# Tuning an antibody against an archaeal iron-sulfur protein

The target is an (Fe-S)-binding protein from the TACK group of archaea, or possibly one domain of it. The site is mostly helical and draws on both ends of the chain and a stretch in the middle.

Target sequence: MRLQILRELSKCSFCGLCEWVCPVLRIEVKRNYGPRGRVNSILFQLREGLWTKAGEEGIFTCLLCGACSTQCPAGVDIENSVRLFRYYLSKKGIP

The binder is an antibody Fv, numbered sequentially along each chain.

Starting heavy (VH) and light (VL) chains: VH: EVKLVESGGGLVKPGGSLKLSCTASGITLSNYSMSWVRQIPEKRLEWVASIHLLDYTNYPDSVKGRFTISRDNVRNILYLQMSSLRSEDTALYYCARDYDFDYWGQGTLVTVSS VL: DIVMTQAAFSNPVTLGTSASISCRSTKSLYDPKLGTLLYWYLQKPGQSPQLLIYQGSIRYSGVPDRFSSSGSGTDFTLRISRVEAEDVGVYYCAQDYGKPPTFGGGTKLEIK

All structures and binding effects here are computed, not measured, and may be mistaken. Each step modifies the baseline, the best design so far. The starting antibody cannot be placed reliably on the target, so its contacts are unknown.

## Heavy D102N/light Y60H

What happens when an aspartate in CDR-H3 loses its charge and a tyrosine in CDR-L2 becomes histidine? The modelled interaction gets weaker. The docking remains uncertain, and neither substitution can be singled out.

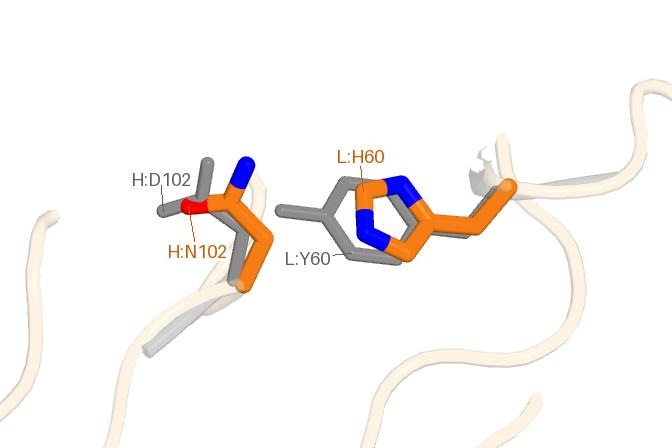
Heavy D102N/light Y60H, with the old binder overlaid on the new pose: old side chains are gray and new ones orange, while target residues, blue in these close-ups, are too distant to appear. Throughout, dashed lines are the polar contacts of just the one model drawn; some don't hold up in repeat predictions, and the text doesn't count them.

## Light G98L

How does leucine fare in place of a CDR-L3 glycine? The predicted effect is negative. Leucine adds bulk and restricts the backbone, which may matter here, but there is no dependable pose to check.

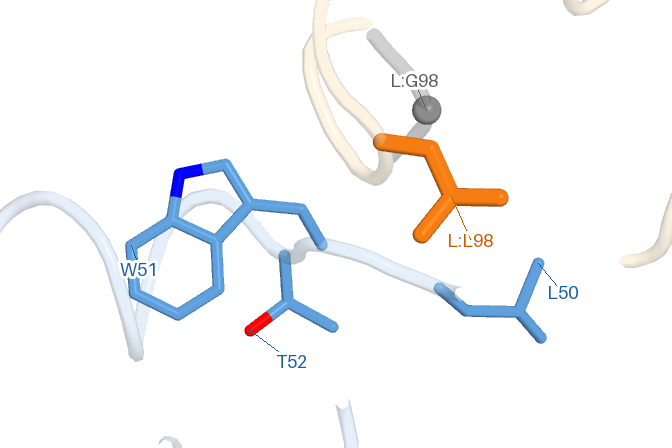
Light G98L near target L50, W51 and T52, with the old binder overlaid.

## Heavy D102Q

Can the longer, uncharged glutamine stand in for this CDR-H3 aspartate? The modelled interface deteriorates, with its geometry still unresolved. Both amides tried here remove a negative charge, which may be the shared problem.

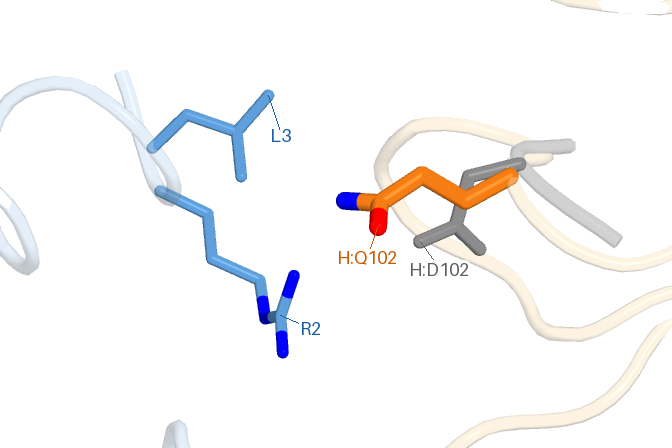
Heavy D102Q near target R2 and L3, with the old binder overlaid.

## Light Y60Q

What comes of trading the CDR-L2 tyrosine for a flexible amide? The substitution is predicted to be deleterious. No contacts can be trusted, though losing a broad aromatic surface is a plausible cost.

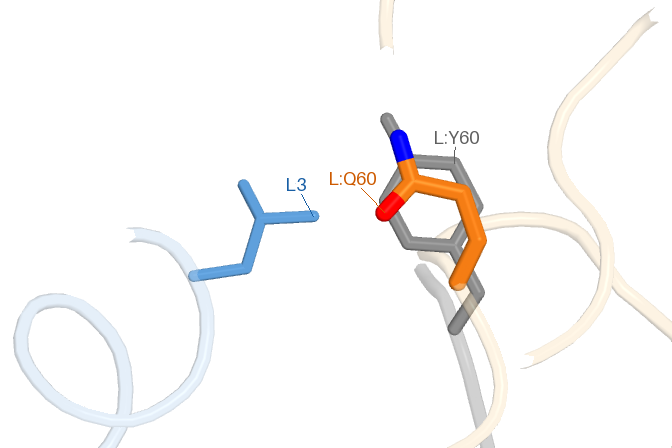
Light Y60Q beside target L3.

## Heavy D98G

What if another CDR-H3 aspartate loses its side chain entirely? The modelled interaction weakens. With the placement unsettled, either the missing charge or a floppier loop could be responsible.

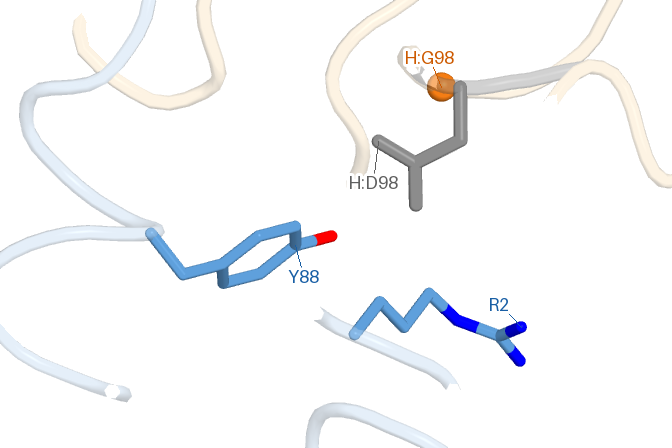
Heavy D98G with target R2 and Y88.

## Heavy Y56G/light Y60E

How does the antibody respond when tyrosines in CDR-H2 and CDR-L2 become glycine and glutamate? The predicted effect is negative. Two rings disappear together, and no reliable structure says which matters.

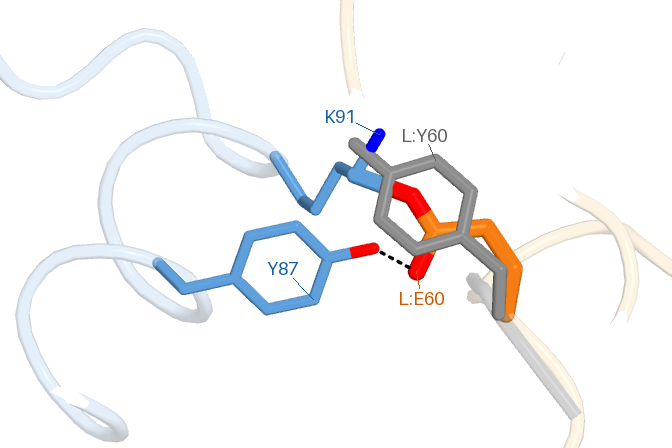
Light Y60E near target Y87 and K91, with the old binder overlaid.

## Heavy D100F

Does an aromatic ring suit the middle aspartate position of CDR-H3? The modelled interface gets worse. A small, charged hydrogen-bond acceptor gives way to a bulky hydrophobe, but the uncertain docking offers no explanation.

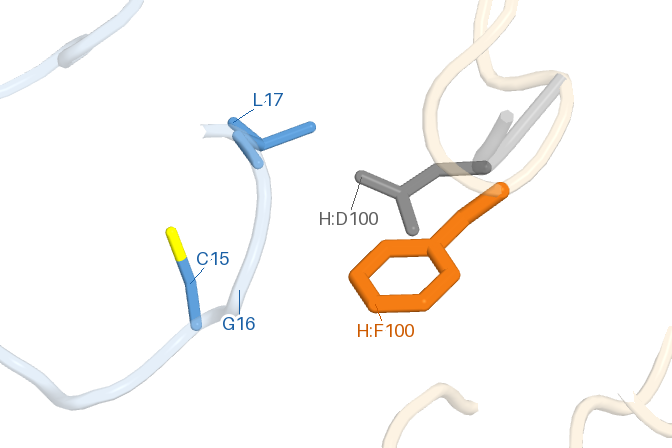
Heavy D100F near target C15, G16 and L17, with the old binder overlaid.

## Heavy S33G/light Y54T

What follows from shrinking both a CDR-H1 serine and a light framework tyrosine? The pair is predicted to be deleterious. The complex remains poorly defined, leaving the cause open.

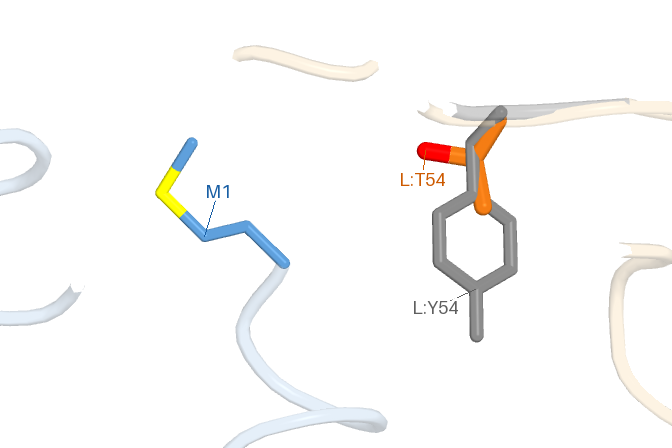
Light Y54T near target M1, with the old binder overlaid.

## Heavy L53M/light Q55T

What about methionine for a CDR-H2 leucine, with threonine for a CDR-L2 glutamine? The combination is predicted to be neutral and yields no firm pose. Each substitution keeps its position's hydrophobic or polar character, perhaps explaining the indifference. The baseline stays.

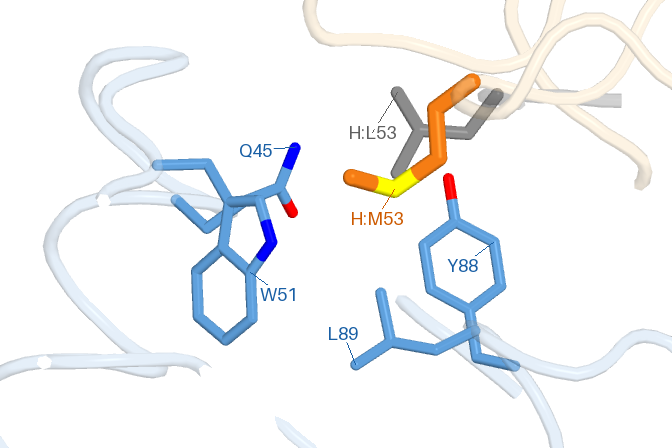
Heavy L53M among target Q45, W51, Y88 and L89.

## Heavy L53R/light D96N

How does extra positive charge play out, with arginine in CDR-H2 and an acid neutralized in CDR-L3? The modelled interaction gets weaker. This might reflect the site's many lysines and arginines, although no credible contacts back that up.

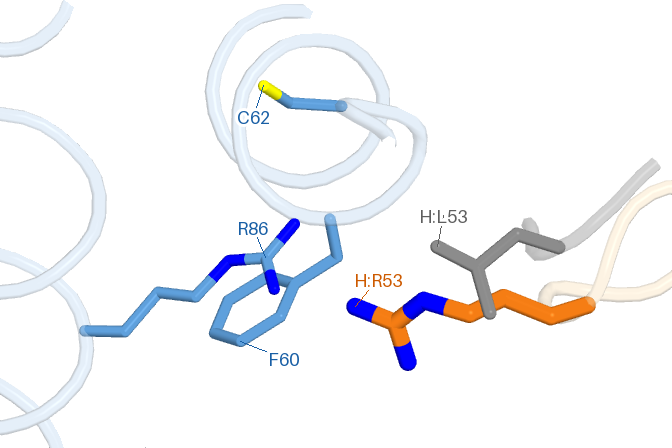
Heavy L53R near target F60, C62 and R86, with the old binder overlaid.

## Heavy D98S

Can serine, small but still polar, replace this CDR-H3 aspartate? The predicted effect is negative, again without a settled pose. Since glycine also does worse, the carboxylate itself probably matters.

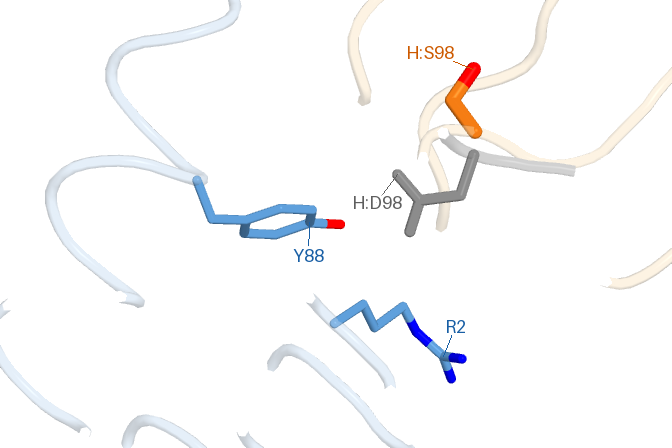
Heavy D98S with target R2 and Y88.

## Heavy D100M/light L34M

What do methionines do in place of a CDR-H3 aspartate and a CDR-L1 leucine? The modelled interface deteriorates and remains ill defined. The result echoes heavy D100F, though the light substitution could also contribute.

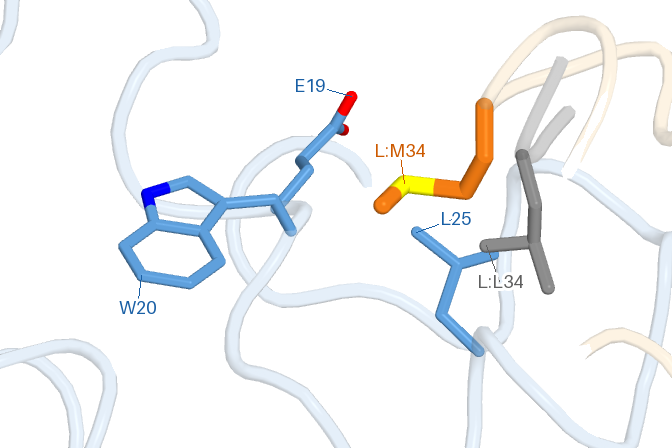
Light L34M near target E19, W20 and L25, with the old binder overlaid.

## Heavy H52E/N58H

What happens when CDR-H2 swaps a histidine for glutamate and an asparagine for histidine? The predicted effect is neutral, so neither is kept.

Contacts can nevertheless be read from this model. Heavy E52 lies against target K92 and forms a salt bridge with it, while heavy H58 only grazes target K91. The bridge may be insufficient alone, or the other substitution may offset it.

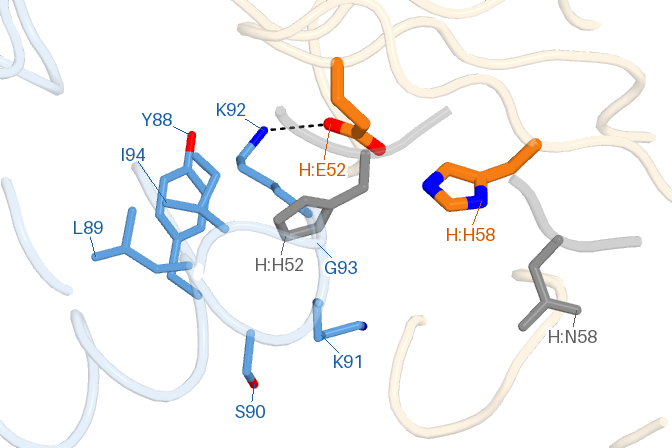
Heavy H52E/N58H beside the target stretch from Y88 to I94, including K91 and K92.

## Heavy H52T/light D96N

How does threonine do at that CDR-H2 histidine, alongside asparagine for the CDR-L3 aspartate? The modelled interaction weakens, with no trustworthy placement. Light D96N has now appeared in two unfavorable pairs, but never alone.

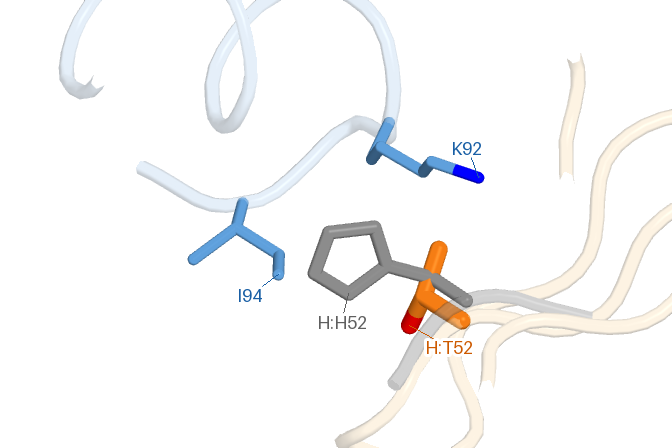
Heavy H52T near target K92 and I94, with the old binder overlaid.

## Heavy H52Q/L53F

What do glutamine and phenylalanine make of these neighboring CDR-H2 positions, whose original contacts are unknown? The modelled interface improves, and this design becomes the baseline.

Heavy Q52 hydrogen-bonds to the backbone of target L89, and heavy F53 rests against target Q45, W51 and L89. A broad ring plausibly suits this largely hydrophobic patch, which would fit the neutral pair containing methionine and the unfavorable one containing arginine. Still, the two substitutions arrive together and share the credit.

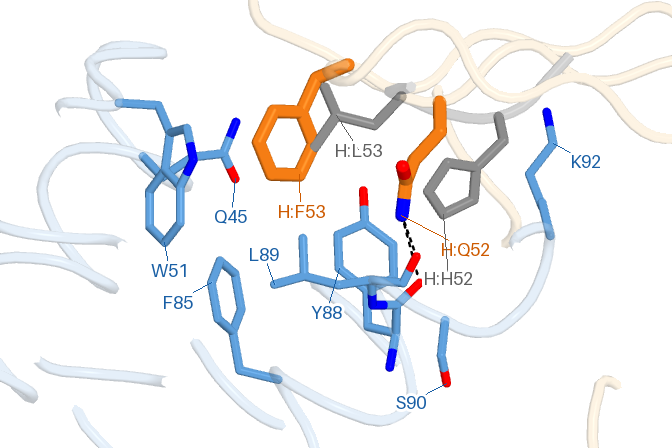
Heavy H52Q/L53F with target Q45, W51, L89 and K92 among the surrounding residues.

## Heavy Q52E

Heavy Q52 in CDR-H2 currently hydrogen-bonds to the backbone of target L89. What if its amide becomes a carboxylate? The modelled interaction gets much stronger, and the substitution joins heavy F53 in the baseline.

Heavy E52 gives up that backbone bond to lie along target K92 and form a salt bridge. Glutamine and glutamate are nearly the same size, so charge is the likely reason.

The neighbors adjust too. Heavy S33 gains a hydrogen bond to target K92, while heavy Y99 stops leaning on that lysine. Heavy N31 trades a hydrogen bond to target Q45 and packing against G49 for packing against E48 and a backbone-to-backbone bond with G49.

The same salt bridge brought no predicted gain in heavy H52E/N58H. Its value may therefore depend on having heavy F53, keeping heavy N58, or both.

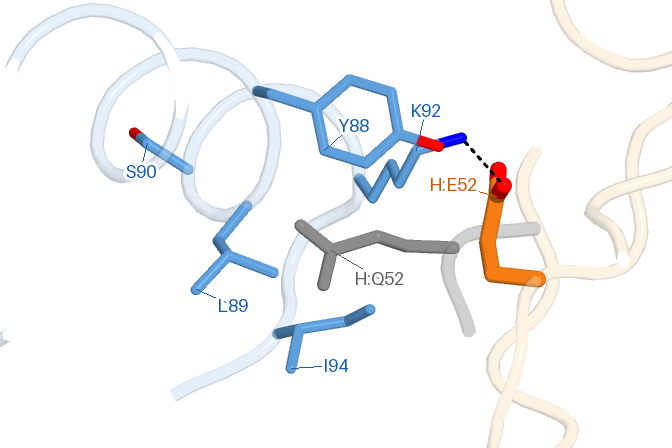
Heavy Q52E with target Y88, L89, S90, K92 and I94.

## Heavy N58H/light L34R

Heavy N58 in CDR-H2 hydrogen-bonds to the backbone of target K92. Light L34 in CDR-L1 sits against target L84 and Y87, and its backbone hydrogen-bonds to target Q4. How do histidine and arginine fare in their places? The modelled interface deteriorates sharply, and the baseline is unchanged.

All those contacts vanish. Heavy H58 merely brushes target K91, and light R34 rests against target M1 instead. Heavy S33 loses its bond to target K92. Heavy N31 returns to its earlier contacts with target Q45 and G49, and now hydrogen-bonds to the E48 backbone.

Arginine is probably a poor match for the hydrophobic surface that leucine covered, and histidine does not reproduce the asparagine's bond. Either loss could drive the result.

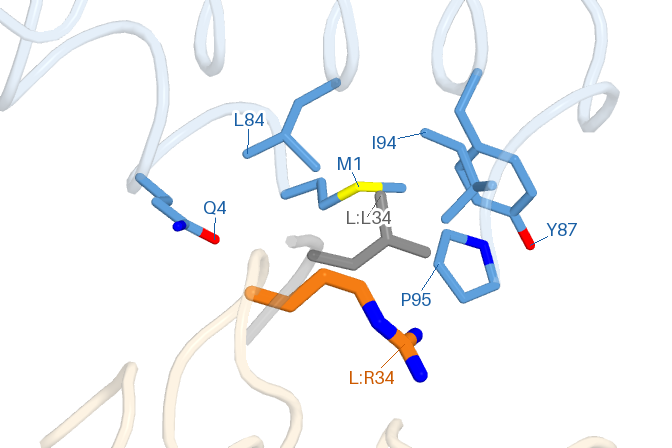
Light L34R with target M1, Q4, L84, Y87, I94 and P95.

## The resulting antibody

The best design overall is heavy H52E/L53F, with the light chain untouched. Its modelled interaction is far stronger than the starting one, though confidence in the interface is only moderate.

Final sequences: VH: EVKLVESGGGLVKPGGSLKLSCTASGITLSNYSMSWVRQIPEKRLEWVASIEFLDYTNYPDSVKGRFTISRDNVRNILYLQMSSLRSEDTALYYCARDYDFDYWGQGTLVTVSS VL: DIVMTQAAFSNPVTLGTSASISCRSTKSLYDPKLGTLLYWYLQKPGQSPQLLIYQGSIRYSGVPDRFSSSGSGTDFTLRISRVEAEDVGVYYCAQDYGKPPTFGGGTKLEIK

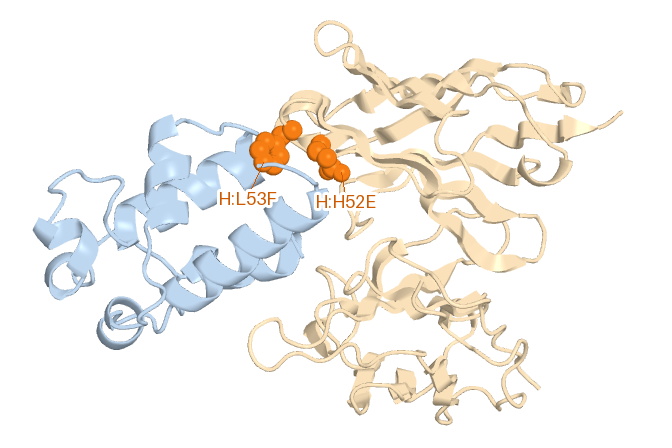
The whole final complex, with the target pale blue, the binder pale orange and the side chains that differ from the start as orange spheres.

## What this target wants

The predictions favor acidic side chains facing the target's basic ones. The clearest case is glutamate at heavy 52, paired with target K92. Heavy S33 hydrogen-bonds to that lysine's side chain and heavy N58 to its backbone, while light D96 forms a salt bridge with target K91.

The CDR-H3 aspartates also look worth keeping. Heavy D98 bridges to target R2 and K92 and hydrogen-bonds to Y88, heavy D102 pairs with target R2, and heavy D100 hydrogen-bonds to the backbone of target M1, R2 and L3. In hindsight, these contacts could explain why every replacement at these positions is predicted to be deleterious.

Around the charges, the models favor hydrophobic cover. Heavy F53 meets target W51, L89 and I94, heavy Y56 meets target I94 and P95, and light L34 meets target L84 and Y87. Light Y54 and Y60 both rest on target L3.

The predictions argue against neutralizing the acids, stripping away those tyrosine rings, or putting arginine at heavy 53 or light 34. The warnings about arginine, heavy Y56, light Y54 and light D96 are less certain, because they rest only on paired substitutions.